# Mutating an antibody Fv against a RelE/StbE family toxin

The target was a RelE/StbE family addiction module toxin from Bacteroidota, and the binder was an antibody Fv.

Target sequence: MNDIEEQEEHLYELYYATIFKKELKKFKKQAEKIKKILAVVKLLEKGGVSEIPKKMKPHMLIGQYQGCLECHIEGDLLLIWQQDDEEMVIVLERLGSHLELFSK

Starting design: VH: QVQLVQSGAEVKKPGSSVKVSCKASGGTSDNFAFSWVRQAPGQGLEYLGWISHQSGDTKYNEKFKGRVTITADKSTSTAYMELSSLRSEDTAVYYCARQFLEPYIMSAPRYWGQGTMVTVSS VL: DVVMTQSPLSLPVTLGQPASISCRSSQSVTDSDGDIHLYWFQQRPGQSPRRLIYKGSSRVSGVPDRFSGSGSGTDFTLKISRVEAEDVGVYYCMQIRQEPFTFGQGTKLEIK

Folding the sequences together gives this model.
């Protein structure tokens, strides 16, 4: 039943990469981290990178993640996504520690 | 702002072919497919297939696989749909559209052309 | 092919009253991860289709909040809370879970 779905305007269509879904499941018993992750995801759906607080250091990536953006949800917990402002789509790509997501 | 402009209306005889063009303008993204959808007079929408802008990969509705060819010219951001061995039941408006595509993730059509009427009559 | 069946096919509605359109698929268009591959389109007279709802229930930017989508699996509904004159047209559901992508037959909404 979807009667309680938010009437909030969302600028972006939100999609999840298969690996992101698996990485998200690693936090299923960590309620505080899930809450923080989903809050950032909701901000991205609402208005993309411009909604991300500066303290989370949103920025463009290079190298293996060329064309993606990243932010720091907390500590060494990173979120990587693609944002297409023509199609108005965000693809959530990766979630994890710096070591897990990079070789650099 | 993304805009799709299609070639003009065509009148064709049964057994011939038609090629409809669709030029995209106003965008810089590479993460999309051109797709084609037709609508016979007074009828619903029927999906024909798509071509990836980035890779050139195609996928066709099996119903049309032997008769439809979708191509693109990446340098001009123009897609083409050619339908061969035309029959009277191919009379329809042919729409091009753009939909988000990156490997393994696809959205439904977001931007649509104005449509091209193709009439097949003897 | 996944068959999309809409009901009703013709929907006369009094201005200001609600409207409800059903779309049923022959196979689930919700995948095992819960992702919904069901979209709603509006085609006003003489115009190209316009996307209204993505992923079953999410409004596309610029779509009035009187439009809402719901459902999962094989059973979906598009609702218009208060029909306005500009809502006249044909509404289509579309699945992209399985190729070939398919549309419902359309529901023609008209003001009576």

The site covered target strand residues Glu13 to Tyr16, Gln82, Asp84, Met88, Val89, Val91 and Glu93. It extended to loops carrying His10, Ala17, Glu86 and Glu87, and to the helical Thr18 and Lys21. Numbering ran sequentially along each chain, without an antibody scheme.

All structures and binding outcomes were computed predictions, with no experiment behind them. Each trial was built on and compared with the reference, the best design so far.

## Trial 1: heavy-chain Q99D, light-chain K55G and S57K

The Q99D/K55G/S57K variant showed reduced predicted binding, and the starting design remained the reference. Light-chain Lys55 in CDR-L2 had packed against target Tyr15 and hydrogen-bonded to the Leu14 backbone. Glycine, lacking a side chain, did neither. Heavy-chain Asp99 in CDR-H3 and light-chain Lys57 found no stable partner, so losing Lys55 seemed the likeliest cause.

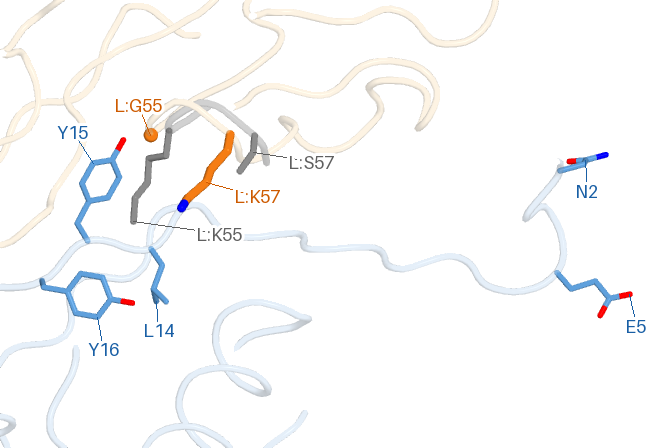
Light-chain K55G and S57K near target Leu14, Tyr15 and Tyr16, with old side chains in gray, new ones in orange and target residues in blue. The close-ups each come from a single predicted structure, whose polar contacts are dashed; a bond that most other predictions lack is treated as absent in the text.

## Trial 2: heavy-chain F100V, light-chain D33E

The binder bearing F100V and D33E was predicted to engage the target less tightly than the reference. Heavy-chain Phe100 in CDR-H3 had covered target Asp84, Glu87, Val89 and Val91, while light-chain Asp33 in CDR-L1 formed a salt bridge with target Lys21. Valine offered less surface and glutamate a longer reach, but the variant could not be placed reliably, so its contacts were unknown.

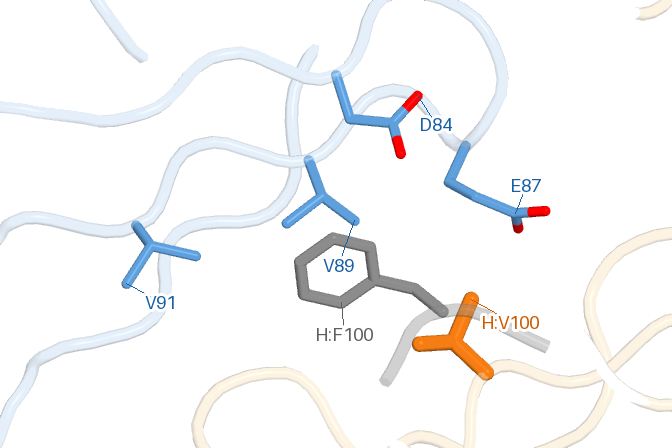
Heavy-chain F100V with target Asp84, Glu87, Val89 and Val91.

## Trial 3: heavy-chain F32R and F100L, light-chain D35W

In mutant F32R/F100L/D35W, predicted binding was greatly diminished. The mutations removed both the heavy-chain Phe100 ring and the charge that paired light-chain Asp35 in CDR-L1 with target Lys21. Heavy-chain Phe32 in CDR-H1 had only grazed target Glu87. No dependable pose emerged to show which change mattered, and none was kept.

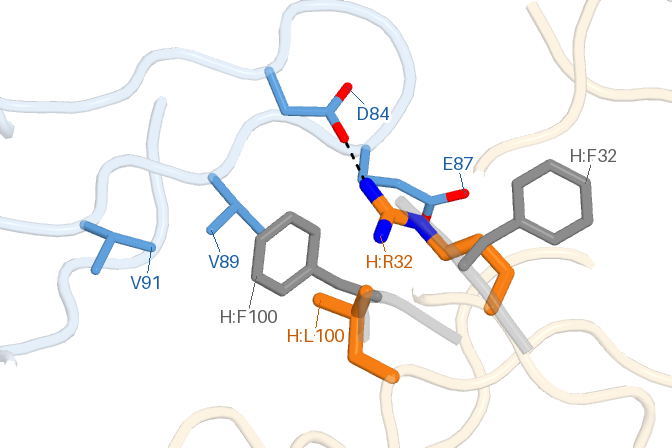
Heavy-chain F100L and F32R with target Asp84, Glu87, Val89 and Val91.

## Trial 4: heavy-chain F100S and Y104E

According to the model, F100S with Y104E likely enhanced binding, and this variant became the reference. Heavy-chain Ser100 gave up the ring's packing. Heavy-chain Glu104 reached target Ala17, where tyrosine had made no lasting contact, although it lay near the like charge of target Glu93.

The binder also shifted. Light-chain Tyr54 gained contacts with target Leu14 and Tyr15, and light-chain Arg59 with target His10, while CDR-H1 lost hydrogen bonds to target Asp84 and Gln82. The new position may have compensated for the missing ring.

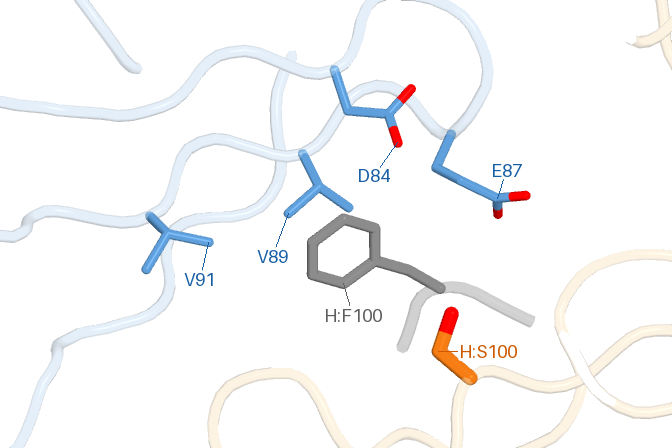
Heavy-chain F100S with target Asp84, Glu87, Val89 and Val91.

## Trial 5: heavy-chain D30T and E102N

With D30T and E102N, the modelled interaction was reinforced, and both were carried into the new reference. Neither position, in CDR-H1 and CDR-H3 respectively, held a steady contact before or after. Nearby, heavy-chain Glu104 gained a hydrogen bond to target Gln82, and heavy-chain Ile105 settled against target Glu87. Removing two negative charges may have eased repulsion from this acidic site.

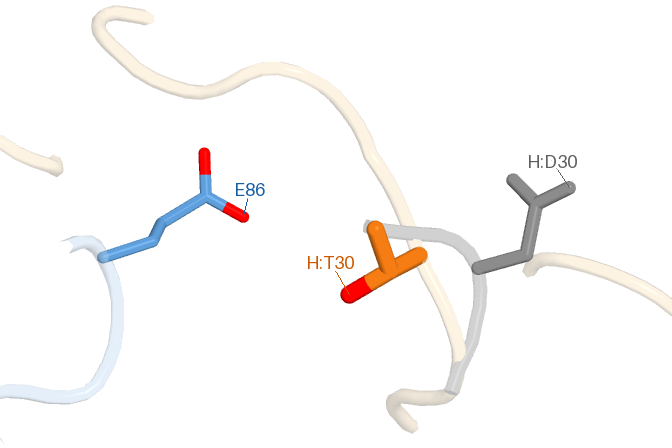
Heavy-chain D30T with target Glu86.

## Trial 6: heavy-chain R110M, light-chain Y54D

The R110M/Y54D variant was expected to bind far more weakly than the reference. Heavy-chain Arg110 in CDR-H3 had formed salt bridges with target Glu13 and Glu87 and a hydrogen bond with Tyr15. Light-chain framework Tyr54 had rested against target Glu13 and Tyr15. No reliable pose was obtained, but losing a positive charge and adding a negative one near Glu13 was a plausible explanation.

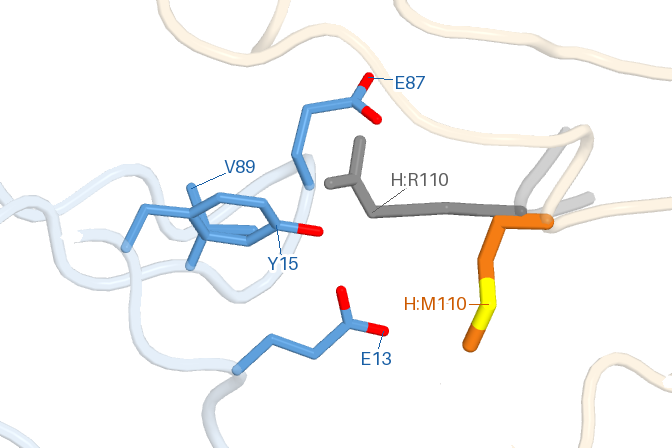
Heavy-chain R110M, laid onto the earlier design's pose, with target Glu13, Tyr15, Glu87 and Val89.

## Trial 7: light-chain R59K and S61I

The R59K/S61I variant showed sharply reduced predicted binding and was dropped. In CDR-L2, Arg59 had made a backbone hydrogen bond to target His10, and Ser61 had bonded to that residue's backbone. Light-chain Lys59 lost contact. Light-chain Ile61 still lay against target His10 and Leu11 but had no hydroxyl to offer. Packing alone apparently did not replace the two bonds.

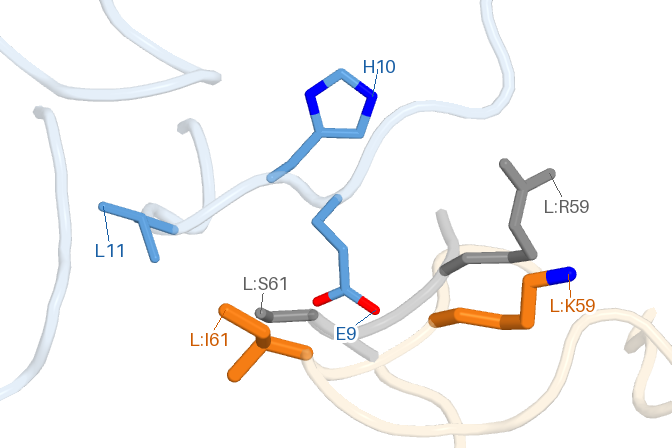
Light-chain S61I and R59K with target Glu9, His10 and Leu11.

## Trial 8: light-chain K55M and R59Y

The binder bearing K55M and R59Y was modelled as engaging the target far less tightly than the reference. Light-chain Met55 lost lysine's contact with target Tyr15. Light-chain Tyr59 gave up the bond to target His10 and merely brushed Tyr16 as the binder moved. Methionine resembles lysine in shape, so the amino group may have mattered, although the second mutation clouded that reading.

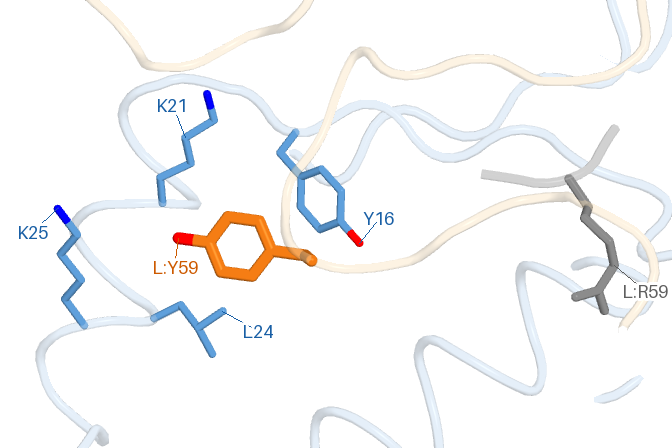
Light-chain R59Y, with the old binder laid onto the new pose, near target Tyr16, Lys21, Leu24 and Lys25.

## Trial 9: heavy-chain Y111F, light-chain D35N and S61R

In mutant Y111F/D35N/S61R, computed binding was greatly diminished, and the reference stood. Without its hydroxyl, heavy-chain Phe111 in CDR-H3 lost the hydrogen bond to the target Glu86 backbone. Light-chain Asn35 reduced the salt bridge with target Lys21 to a hydrogen bond. Light-chain Arg61 kept contact with target Leu11 but lost His10. Any of these polar losses could have contributed.

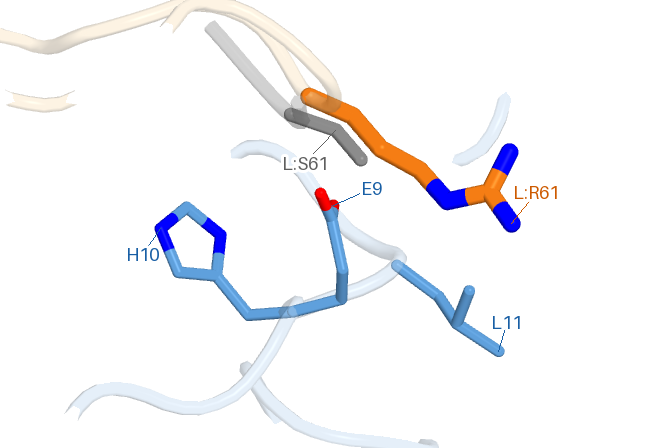
Light-chain S61R with target Glu9, His10 and Leu11.

## Trial 10: heavy-chain R98A and S100I, light-chain D33L

From what the model said, R98A, S100I and D33L together likely had little effect on binding, so the reference was retained. Heavy-chain Ala98 in CDR-H3 lost arginine's salt bridges to target Glu86 and Glu87. In a shifted pose, heavy-chain Ile100 packed against target Glu87 and Val89, and light-chain Leu33 traded a hydrogen bond to target Thr18 for packing along Lys21, Lys22 and Lys25. Added nonpolar contact may have offset the lost charge pairs.

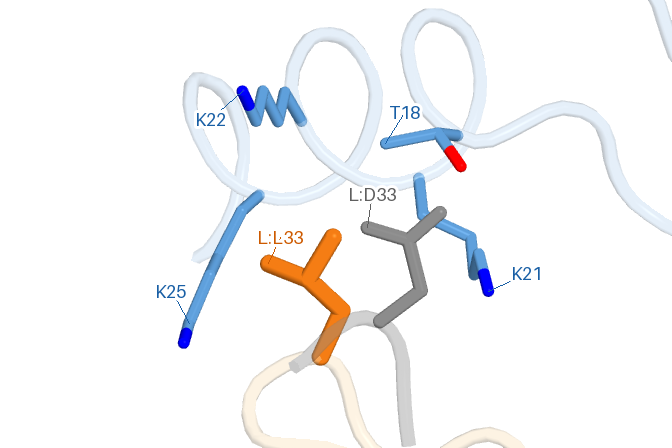
Light-chain D33L, with the old binder laid onto the new pose, near target Thr18, Lys21, Lys22 and Lys25.

## Trial 11: heavy-chain S29A, light-chain K55N

With S29A and K55N, the predicted interaction was severely undermined, and neither was kept. Heavy-chain Ala29 in CDR-H1 gained a backbone hydrogen bond to target Glu86. Light-chain Asn55, however, only skimmed target Tyr15, which also lost its contacts with light-chain Tyr54 and heavy-chain Arg110. Loosening around that ring seemed the more likely cause.

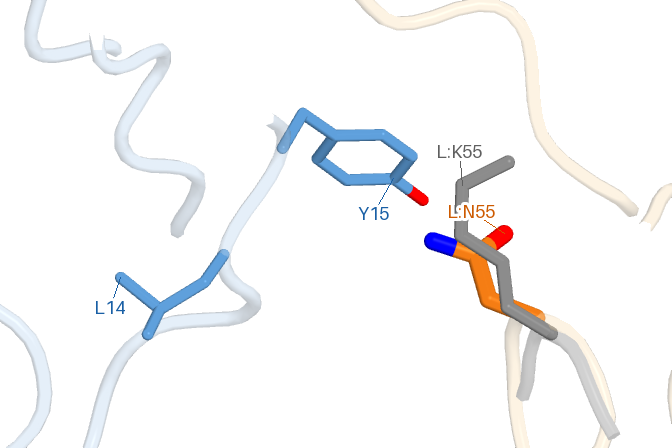
Light-chain K55N with target Leu14 and Tyr15.

## Trial 12: heavy-chain T28R and S29Y

The T28R/S29Y variant was expected to bind more weakly than the reference. In CDR-H1, Arg28 kept the backbone hydrogen bond to target Glu86 but added no salt bridge. Heavy-chain Tyr29 gained a backbone bond to target Glu86 and packed against it and Glu87, while heavy-chain Val2 and Ile105 lost their packing there. This exchange did not clearly explain the decline.

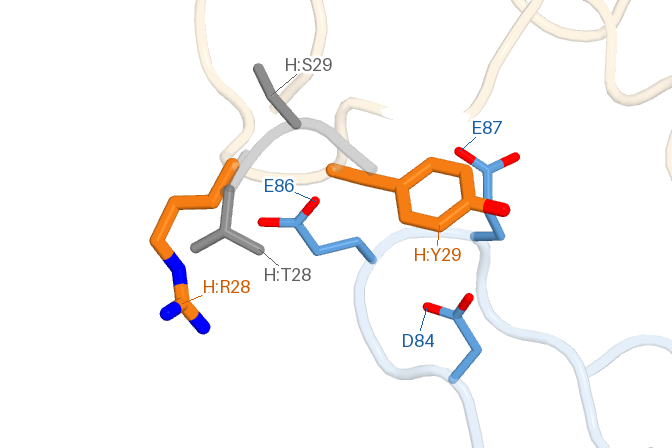
Heavy-chain S29Y and T28R with target Asp84, Glu86 and Glu87.

## Trial 13: heavy-chain T30K and R98K, light-chain D35Q

The T30K/R98K/D35Q variant showed much lower predicted binding and was set aside. Heavy-chain Lys98 paired only with target Glu87, whereas arginine's broader charged group had also reached Glu86. Neutral light-chain Gln35 lost the salt bridge to target Lys21, and heavy-chain position 30 stayed out of contact. The two missing salt bridges probably contributed.

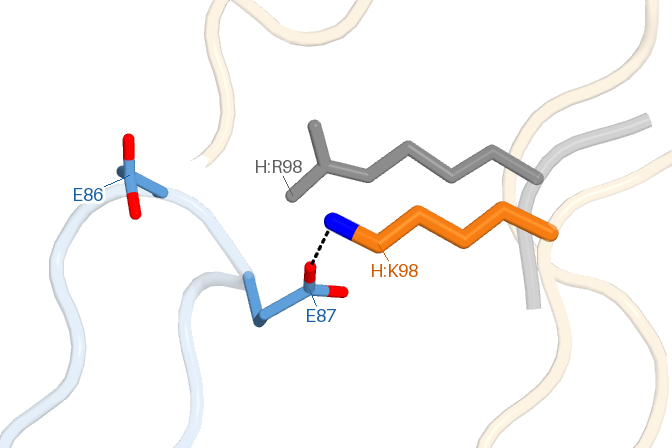
Heavy-chain R98K with target Glu86 and Glu87.

## Trial 14: heavy-chain E104A, light-chain D33T

The binder bearing E104A and D33T was predicted to hold the target less tightly than the reference. Heavy-chain Ala104 removed a like charge near target Glu93 but gave up the hydrogen bond to Gln82 and most contact with Val91. Light-chain Thr33 lost the bond to target Thr18. These losses apparently outweighed any relief from repulsion.

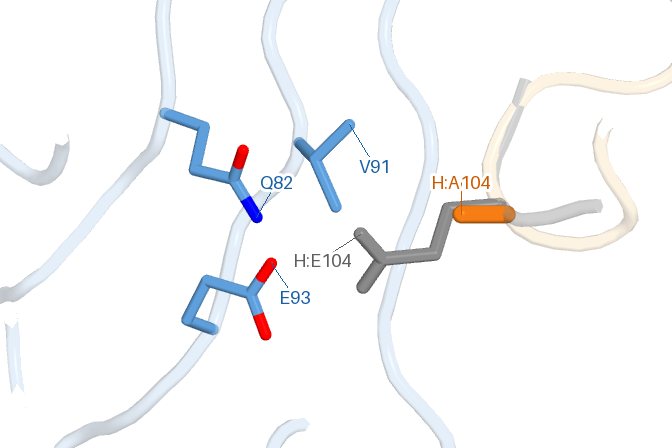
Heavy-chain E104A with target Gln82, Val91 and Glu93.

## Trial 15: heavy-chain G26Y and R98H

In mutant G26Y/R98H, modelled binding was diminished, leaving the reference in place. Heavy-chain position 26 in CDR-H1 stayed clear of the target. Heavy-chain His98, shorter than arginine and usually neutral, replaced two salt bridges with a hydrogen bond and packing at target Glu87. Heavy-chain Val2 and Tyr111 also lost contacts with target Glu86, suggesting a looser hold on that loop.

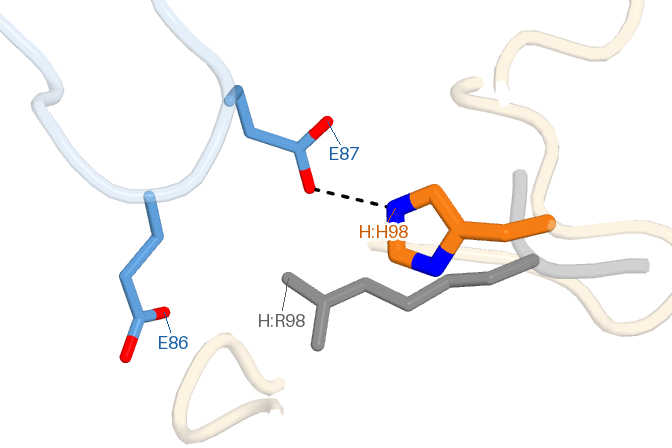
Heavy-chain R98H with target Glu86 and Glu87.

## Trial 16: heavy-chain R110K, light-chain V60H

According to the model, R110K with V60H likely diminished binding, and the pair was dropped. Heavy-chain Lys110 kept the salt bridge to target Glu13 and bonded to the Glu87 backbone, but lost the Glu87 salt bridge and the Tyr15 hydrogen bond. Light-chain His60 in CDR-L2 gained a hydrogen bond to target Glu13, which seemingly did not compensate.

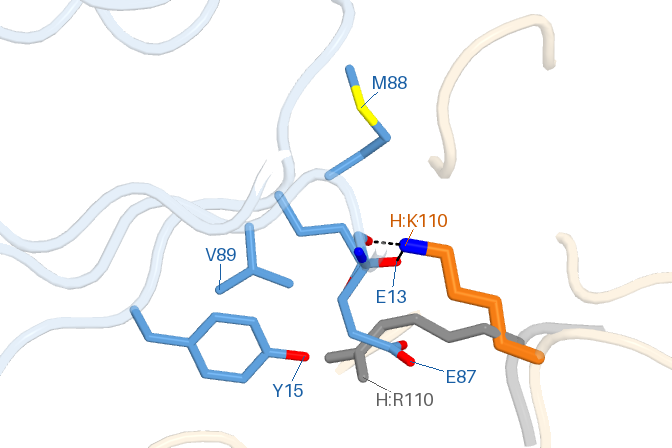
Heavy-chain R110K with target Glu13, Tyr15, Glu87, Met88 and Val89.

## Trial 17: heavy-chain G27H and S100R, light-chain D35Q

With G27H, S100R and D35Q, the computed interaction was strongly undermined, and the reference stood. Heavy-chain Arg100 gained a salt bridge to target Asp84, but heavy-chain Glu104 lost target Gln82 and Val91. Light-chain Gln35 again lacked the bridge to target Lys21, and heavy-chain His27, like glycine, only grazed target Glu86. The new charge pair appeared too little to cover the losses.

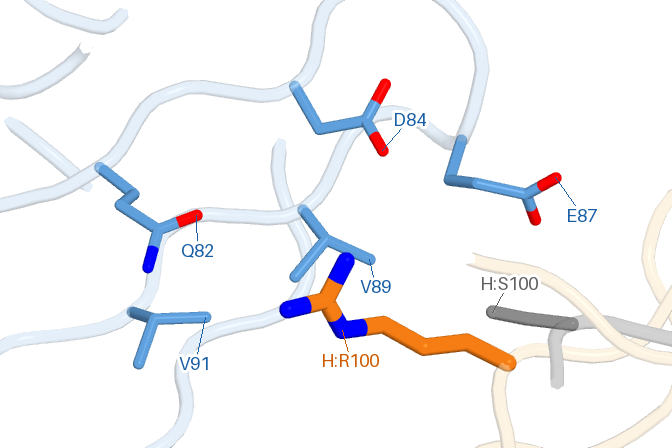
Heavy-chain S100R with target Gln82, Asp84, Glu87, Val89 and Val91.

## Trial 18: heavy-chain Q99G, S100F and S107T

The Q99G/S100F/S107T variant was expected to bind more strongly than the reference and replaced it. The restored heavy-chain Phe100 again covered target Asp84, Glu87, Val89 and Val91, with a backbone hydrogen bond to Glu87. Heavy-chain Thr107, one methyl larger than serine, packed against target Tyr15. Heavy-chain Gly99 made little contact but may have let CDR-H3 adjust.

As the pose shifted, heavy-chain Ser29 bonded to target Asp84, and heavy-chain Asn102 took over the bond to target Gln82. Heavy-chain Glu104 moved away from target Glu93 to contact Ala17 and Thr18. No single mutation could be credited.

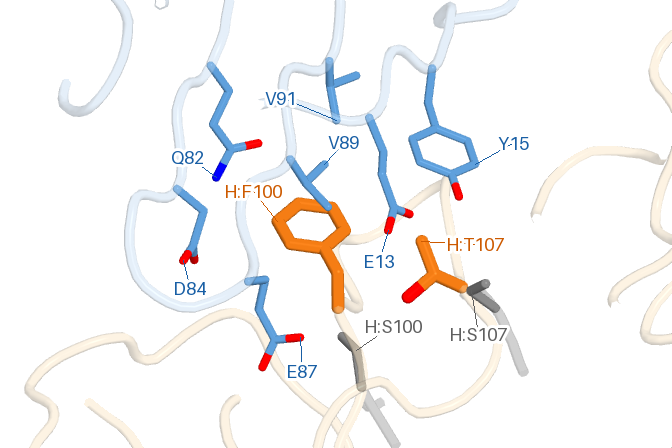
Heavy-chain S100F and S107T with target Tyr15, Asp84, Glu87, Val89 and Val91.

## The final design

The trial 18 variant was the overall best, with a confidently modelled interface and far better predicted binding than the start. It carried heavy-chain D30T, Q99G, E102N, Y104E and S107T, with the light chain unchanged.

Final design: VH: QVQLVQSGAEVKKPGSSVKVSCKASGGTSTNFAFSWVRQAPGQGLEYLGWISHQSGDTKYNEKFKGRVTITADKSTSTAYMELSSLRSEDTAVYYCARGFLNPEIMTAPRYWGQGTMVTVSS VL: DVVMTQSPLSLPVTLGQPASISCRSSQSVTDSDGDIHLYWFQQRPGQSPRRLIYKGSSRVSGVPDRFSGSGSGTDFTLKISRVEAEDVGVYYCMQIRQEPFTFGQGTKLEIK

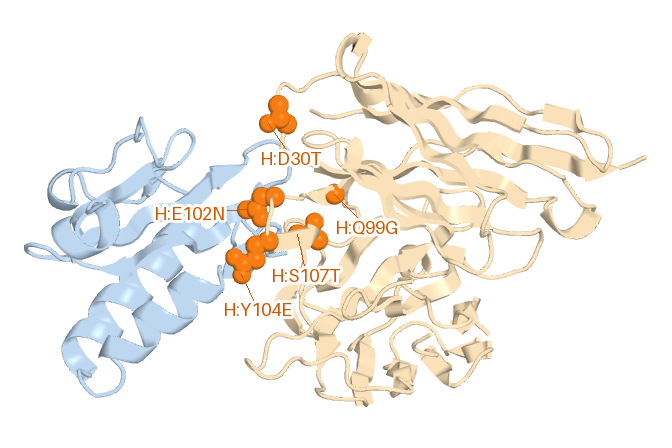
The whole final complex, with the target in pale blue, the binder in pale orange and side chains that differ from the start as orange spheres.

## What the target wanted from a binder

Every trial combined mutations, so preferences at single positions remained inferences. On the heavy chain, the predictions favored arginine at 98 and 110, facing target Glu86, Glu87 and Glu13, and tyrosine at 111 to bond with the target Glu86 backbone. They also favored neutral polar residues at heavy-chain 30 and 102, and glutamate at 104. Heavy-chain Phe100, Ile105 and Thr107 packed over target Val89, Val91 and Tyr15. Heavy-chain Ser100 and Ala98 were each tolerated, but only alongside other mutations and in shifted poses.

On the light chain, the predictions favored Asp35 opposite target Lys21, Tyr54 and Lys55 along target Glu13 to Tyr15, and Arg59 and Ser61 at target His10. Every variant that altered one of these five binder residues had weaker predicted binding. The changes to avoid were neutralizing light-chain Asp35, replacing light-chain Lys55, enlarging light-chain Ser61, and swapping heavy-chain Arg98 or Arg110 for lysine, which kept the charge but reached fewer partners.